# Stepwise Swaps in a Nanobody Against a PIN Domain Nuclease

The target is a PIN domain nuclease, a component of a toxin-antitoxin system, from Prosthecobacter debontii.

Target sequence: MNLLLDTQIFIWADQDKGKLSAAVQSAMEDRSNLLFISTASICEMQIKVQLGKLSIRKPLADLIEEYVSRDVLRVVPVYPEHTYALQQLPPLHRDPFDRLIVATALVEHSTILSVDEFVKQYAVPVIG

Starting nanobody sequence: QVQLQESGGGLVQAGGSLRLSCAASGSISDILMMGWYRQAPGKQRELVAAINSGGATNYANSVKGRFTISRDNAANTVYLQMNSLKPEDTAVYYCNVLLLSRSRVVRSYWGQGTQVTVSS

Modelled complex:
């Protein structure tokens, strides 16, 4: 399975694994699954760190590279097709980063790891 | 170009059932999502139900438990089974298809709409 982490799941996986559900931990630990993070999530984290709203254990670029270099996590860039897919997402909430993550999962045929109740309402598969 | 053929609308008494269908034809590559929207007079078009290529669904709260969306991927067709219909379900129902082309362009296509009228 291709698993796309939402921003909060990535943060918990790095800093507070006790907040991950058993289903999410099991999905992430299954070696047949591939783990992805969108540049939308990376952008969200960078902004929040610079605003003082998120604390991370080292500079964001070094943090992401740590996971990528160990082949634990792969980065999915936001391409135009991901942005165009927003056109048919219902206006369930206003978070543009979450909506881009949903749109990315739709285009890439991925399953989202998320606990967000709005993300779960879109027509994409969610483990959370 | 993609063409959508909708069918199944009509007049029905409250508590009754209808099944809508919408078949997509033409230059079909990757149908990311198919769905049904509705618009009652004086109201904005709203999502009723959507289904992605893998079968994951989304329903408006007002129709959960009463409506079921399904798709036949081989026929590029989406269905909406509408049970326990209420007068407030009266609207024009529009089929929608979100398609990813081979050139990676995402476009939305709409049917002409089919009237559903639920009498009390």
């Amino acid at each position: 399975m291709n698993l796309l982490l939402d921003t909060q799941i990535f943060i918990w996986a790095d800093q507070d694994k006790g907040k991950l559900s058993a289903a999410v931990q099991s999905a992430m630990e299954d070696r047949s699954n591939l783990l992805f993070i969108s540049t939308a999530s990376i952008c969200e984290m960078q902004i929040k760190v610079q605003l003082g709203k998120l604390s991370i254990r080292k500079p964001l670029a070094d943090l992401i590279e740590e996971y990528v270099s160990r082949d634990v996590l792969r980065v999915v860039p936001v391409y135009p097709e991901h942005t165009y897919a927003l056109q048919q997402l219902p206006p369930l909430h206003r978070d543009p980063f979450d909506r881009l993550i949903v749109a990315t999962a739709l285009v890439e045929h991925s399953t989202i790891l998320s606990v967000d109740e709005f993300v779960k309402q879109y027509a994409v598969p969610v483990i959370g | 170009q993609v063409q959508l053929q909708e069918s199944g609308g009509g007049l029905v008494q409250a508590g009754g059932s209808l099944r809508l269908s919408c078949a997509a034809s033409g230059s079909i590559s990757d149908i990311l999502m198919m769905g049904w929207y509705r618009q009652a007079p004086g109201k904005q078009r709203e999502l009723v139900a959507a289904i992605n290529s893998g079968g994951a669904t989304n329903y408006a709260n007002s129709v959960k438990g009463r409506f079921t969306i399904s798709r036949d991927n081989a026929a590029n067709t989406v269905y909406l089974q509408m049970n326990s219909l209420k007068p407030e379900d009266t609207a024009v129902y529009y089929c929608n298809v979100l398609l990813l082309s081979r050139s990676r362009v995402v476009r939305s296509y709409w049917g002409q709409g089919t009237q559903v009228t639920v009498s009390s």

Every structure and every binding outcome described here was computed from modelled complexes of the two proteins; none was measured.

Step 1. The first swap was N to D at position 58 of the nanobody, counting sequentially along its chain. Predicted affinity decreased, so N58 stayed. This CDR2 residue had hydrogen-bonded to the backbone of the target's Q121 and rested against Q121, Y122 and A123. The variant gave no reliable model of the contacts. One likely reason is charge: D is negative, and none of those three target residues carries a positive charge to pair with it.

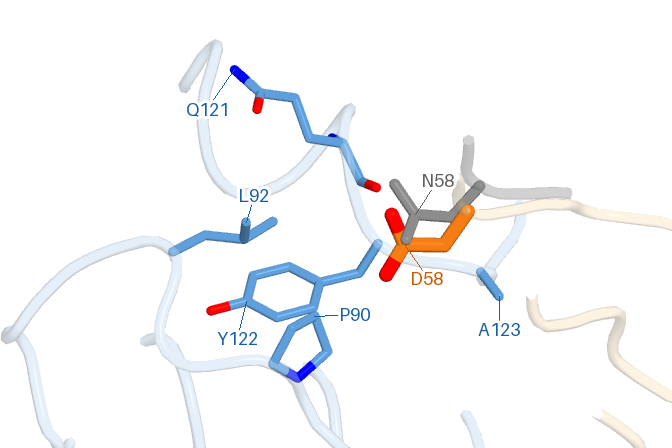
N58D in close-up, with the old side chain in gray, the new one in orange and the target's P90, L92, Q121, Y122 and A123 in blue. Dashes in these pictures mark polar contacts in a single prediction; a bond that most other predictions lack is treated as absent in the text.

Step 2. Next came M to A at position 33, in CDR1. The variant was predicted to bind much more weakly, and M33 was kept. In the working design, M33 lay against the target's Q88. No trustworthy arrangement emerged for A33, so its contacts can't be read directly. The loss probably reflects size, since A is much smaller than M and fills less space beside the target.

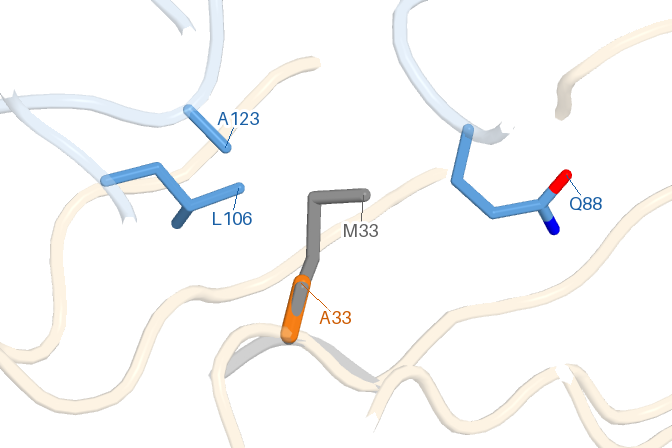
M33A, with the variant laid onto the earlier design's pose, near the target's Q88, L106 and A123.

Step 3. Two CDR2 swaps were made together: A to I at position 50 and S to K at position 53. The pair was expected to be a far weaker binder and was dropped. A50 had only grazed the target's A123, while S53 had hydrogen-bonded to H109. The variant's contacts could not be modelled with confidence. I is bulkier than A, and K is longer than S and positively charged; either change may have been at fault, and this step cannot separate them.

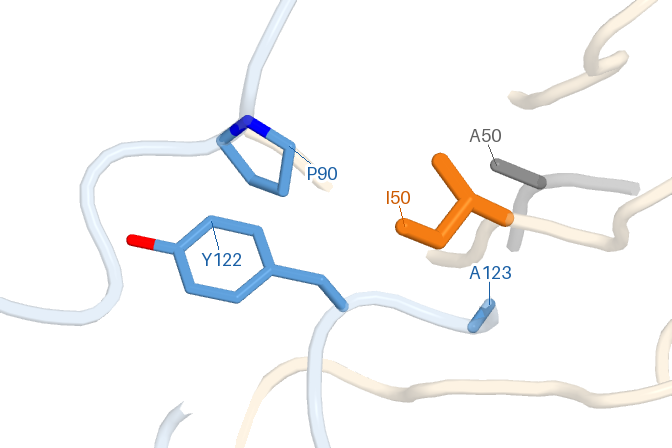
The A50I swap beside the target's P90, Y122 and A123.

Step 4. Position 33 was revisited, this time with M to L. The result was a better predicted binder, and L33 joined the working design. The side chain moved its contact from the target's Q88 to L106, and the binder's L98 in CDR3 gained a contact with A85. A plausible reason is that L keeps a sizeable nonpolar side chain, which suits the equally nonpolar L106.

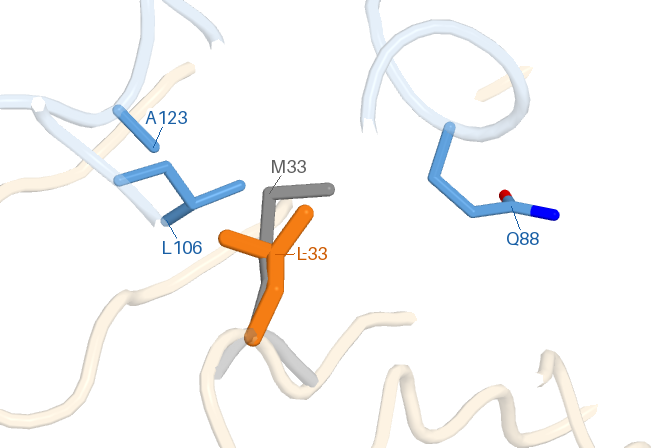
M33L beside the target's Q88, L106 and A123.

Step 5. Another pair followed: G to Q at position 54 in CDR2, and V to L at position 106 in CDR3. Predicted affinity increased, and both swaps were carried forward. G54 had no steady contact, whereas Q54 hydrogen-bonded to the backbone of the target's H109 and lay against H109 and P125. L106 kept V106's contacts with E81 and Y84 and added A85. Some contacts disappeared: Y37's hydrogen bond to Q88, N58's touch on Y122 and L98's on A85. The larger side chains probably helped by reaching more of the target, but the pair doesn't show how much each contributed.

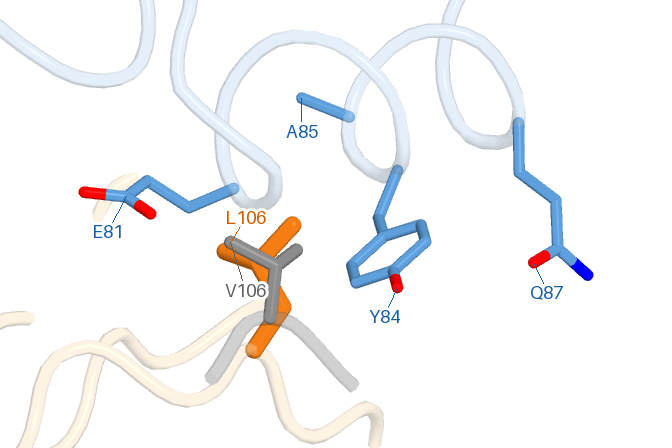
V106L beside the target's E81, Y84, A85 and Q87.

Step 6. Position 54 was then taken back from Q to G, with L106 left in place. This was a poorer predicted binder, so Q54 remained. The swap removed the hydrogen bond to H109's backbone and the contacts with H109 and P125. N58 regained contacts with the target's Q121 and Y122, and S108 regained a hydrogen bond to Q88, yet these did not make up the difference. Because only position 54 changed, the step supports a favorable role for Q54 itself, probably through the contacts that G, lacking a side chain, cannot make.

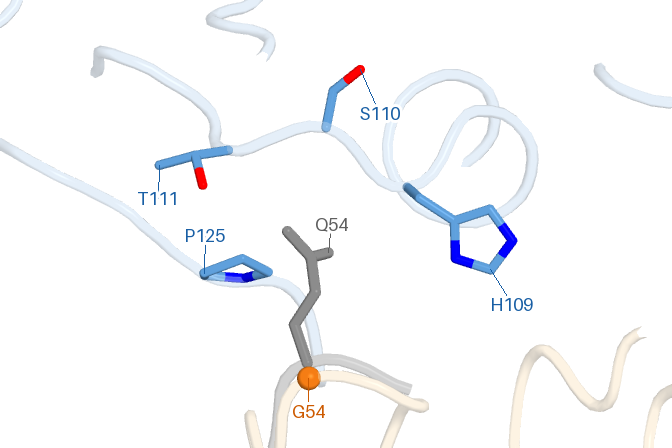
Q54G beside the target's H109, S110, T111 and P125.

Step 7. At position 56, also in CDR2, A was replaced by L. The variant was predicted to bind far more weakly, and A56 was retained. L56 still touched the same target residues as A56 had: A123, V124 and P125. Its neighbors fared differently, as S53 and Q54 both lost their hydrogen bonds to H109, and Q54 no longer lay against that residue. Y37 gained a hydrogen bond to Q88. The bulk of L probably disturbed the surrounding CDR2 contacts.

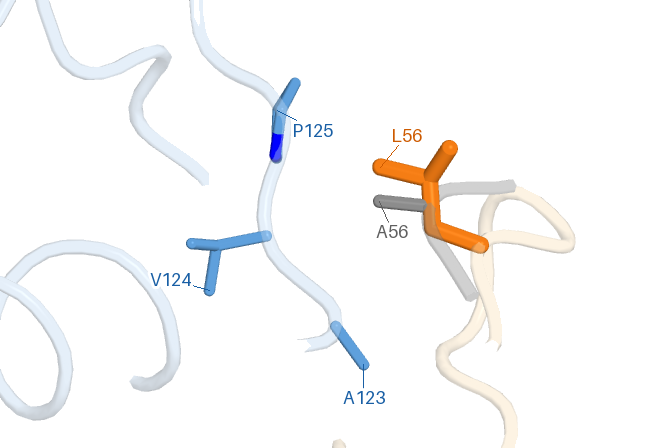
A56L beside the target's A123, V124 and P125.

Step 8. Position 58 came up again, with N to Y. Predicted affinity increased, and Y58 entered the working design. N58's hydrogen bond to the backbone of the target's Q121 was given up. In exchange, Y58 kept the contact with A123 and reached P90 and L92. A large aromatic side chain plausibly suits this mostly nonpolar patch better than a small polar one.

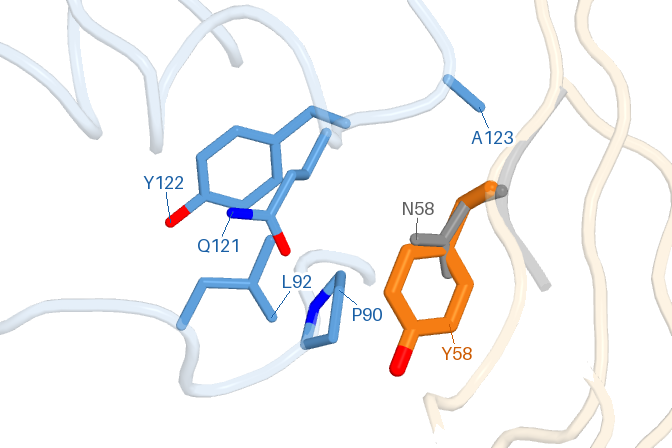
N58Y beside the target's P90, L92, Q121, Y122 and A123.

Step 9. In CDR3, S was swapped for Y at position 108. Predicted affinity was about unchanged, and the working design kept S108. The serine had made only slight contact with the target's Q88. Y108 sat more firmly against Q88 and formed a hydrogen bond to the backbone of Y84. The contacts alone don't explain why these additions brought no predicted gain.

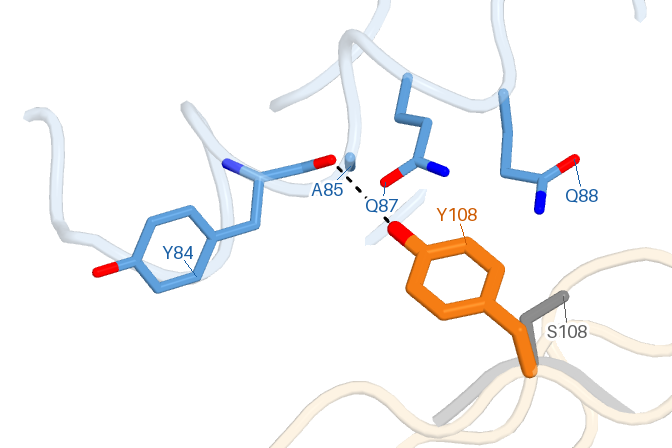
S108Y beside the target's Y84, A85, Q87 and Q88.

Step 10. Two swaps were combined: Y to E at position 58 and R to G at position 104. Together they made a much weaker predicted binder, and neither was adopted. Y58 had covered the target's P90, L92 and A123, while R104, in CDR3, had formed salt bridges with E81 and E108. The variant's contacts could not be placed reliably. Still, E brings a negative charge to a largely nonpolar patch, and G cannot supply the positive charge that R offered to two acidic residues. Either loss could matter; their shares are unknown.

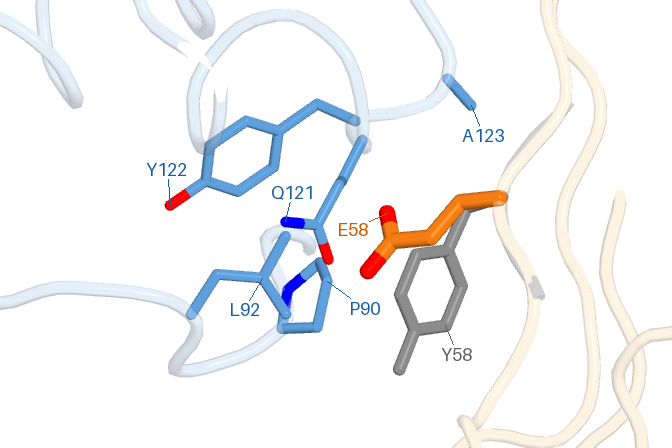
Y58E, with the variant laid onto the earlier design's pose, near the target's P90, L92, Q121, Y122 and A123.

Step 11. At position 106 in CDR3, L gave way to Y. The variant was expected to be a far weaker binder, so L106 was kept. Y106 still met the target's Y84 and A85 but lost contact with E81. Since Y is larger than L and carries a polar hydroxyl, it probably fits this spot less well, though one lost contact hardly accounts for so large a drop.

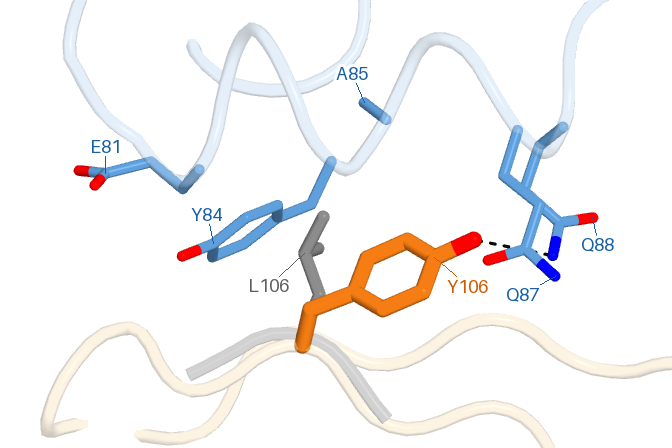
L106Y beside the target's E81, Y84, A85, Q87 and Q88.

Step 12. The next swap was T to P at position 57, in CDR2. It left predicted affinity essentially where it was, and T57 stayed. Both residues made only light contact with the target's Q121, Y122 and A123. With so little interaction at stake before or after, a small effect is unsurprising.

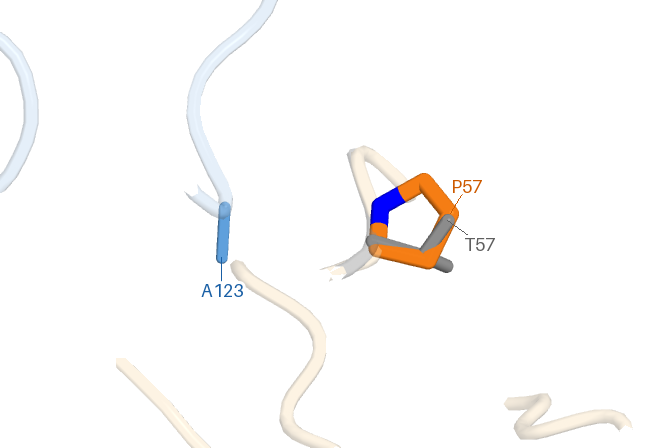
T57P beside the target's A123.

Step 13. Position 33 was changed once more, from L to P. Predicted affinity decreased greatly, and L33 was retained. P33 still touched the target's L106, but the neighboring binder residue L32 lost its own contact with L106. That loss may be part of the reason; P is also smaller than L, so it offers less nonpolar surface.

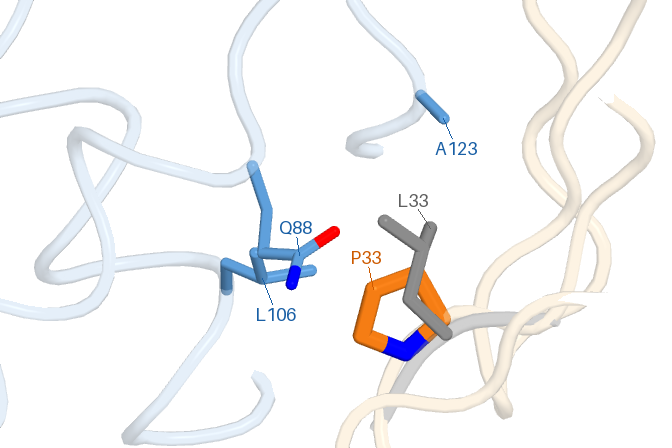
L33P beside the target's Q88, L106 and A123.

Step 14. Position 53 in CDR2 was tested alone, S to A. The variant was predicted to bind about as tightly as the working design, which went on unchanged. S53's hydrogen bond to the target's H109 was replaced by a faint touch from A53. The bond therefore seems to have added little to the predicted affinity.

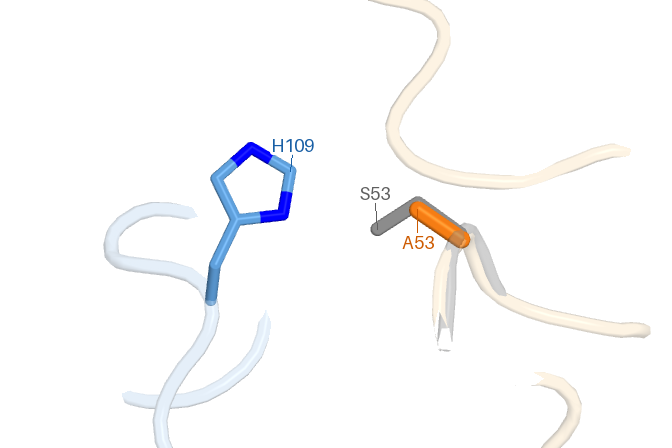
S53A beside the target's H109.

Step 15. A to V at position 50 and N to A at position 52 were tried together in CDR2. The double variant was predicted to bind more weakly and was set aside. V50, like A50, only skimmed the target's A123. A52 lost N52's hydrogen bond to the backbone of A123 and most of its contact there. Elsewhere, Q54 moved off H109 and Y58 off A123, while L32 gained a contact with H109. The missing hydrogen bond is a likely contributor, since A has no polar side chain to form one, but the pairing leaves V50's part open.

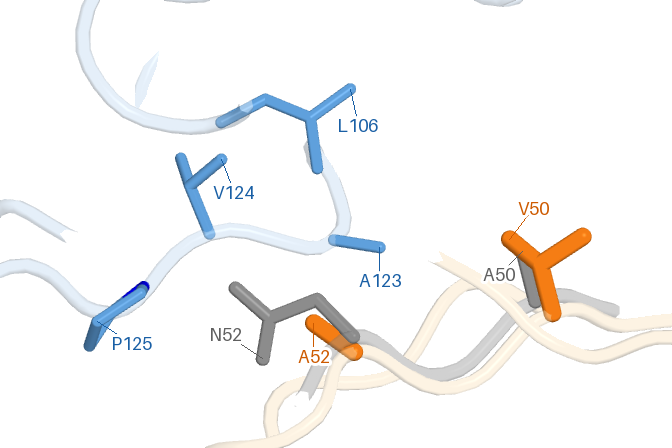
N52A and A50V beside the target's L106, A123, V124 and P125.

Step 16. Two CDR3 leucines were changed together, L to I at positions 98 and 106. No clear change in predicted affinity resulted, and both leucines remained. I98 kept its contact with the target's Q88. I106 held on to Y84 but no longer touched E81 or A85. L and I are alike in size and both nonpolar, which probably explains why the pair was tolerated.

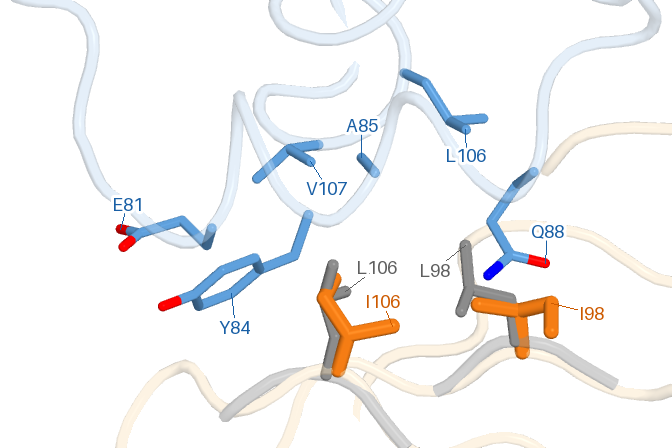
L106I and L98I beside the target's E81, Y84, A85, Q88, L106 and V107.

Step 17. Last came I to Q at position 51, in CDR2. Predicted affinity stayed about level, and I51 was kept. Neither side chain had a steady contact with the target. At a distance, L32 gained a contact with H109, and R104 no longer lay against E81. The neutral result fits a position that does not meet the target directly.

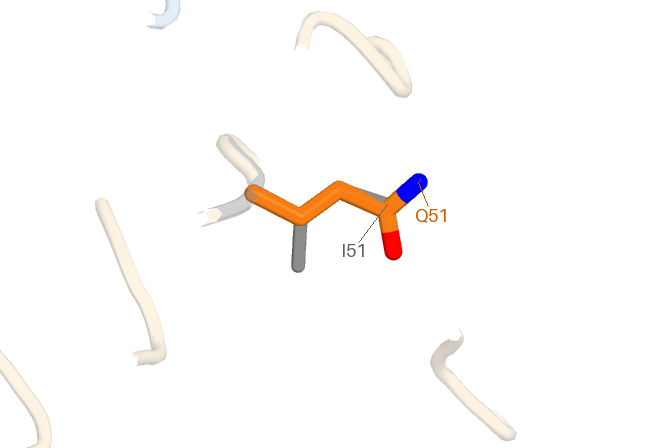
I51Q, with no target residue close enough to be drawn.

The best design overall was the one reached at step 8, carrying M33L, G54Q, N58Y and V106L. It is predicted to bind far more tightly than the starting nanobody.

Final nanobody sequence: QVQLQESGGGLVQAGGSLRLSCAASGSISDILLMGWYRQAPGKQRELVAAINSQGATYYANSVKGRFTISRDNAANTVYLQMNSLKPEDTAVYYCNVLLLSRSRVLRSYWGQGTQVTVSS

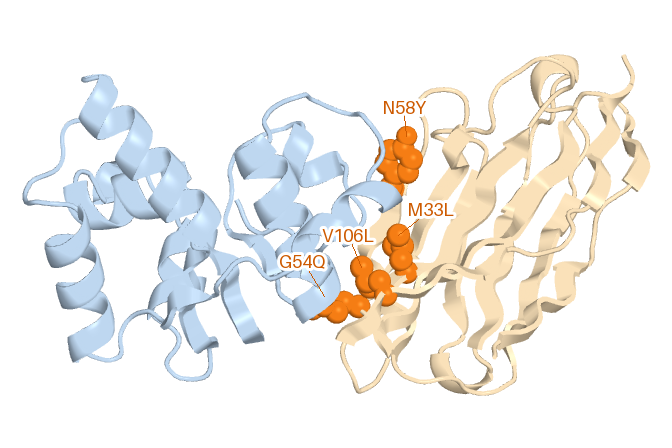
The whole final complex, with the target in pale blue, the binder in pale orange and the side chains that differ from the start as orange spheres.

For this target, the predictions favor a binder with nonpolar side chains of middling size at positions 33 and 106. L served well at both, facing the target's L106 from position 33 and E81, Y84 and A85 from position 106. A and P did badly at 33, as did Y at 106, while I at 106 was tolerated alongside I98. Position 58 favors the aromatic Y against P90, L92 and A123. Acidic residues are best avoided there: D did worse alone, and E did much worse alongside R104G.

Position 54 favors Q, which can hydrogen-bond to H109's backbone, and position 56 favors a small A over L. N52's hydrogen bond to A123 and R104's positive charge facing E81 and E108 look worth keeping, although each was tested only in a pair. Bulkier residues at position 50 likewise appeared only in pairs that did worse, so caution there is reasonable but unproven. Positions 51, 53, 57 and 108 each accepted a single swap with little predicted effect, which makes them the freer places to vary.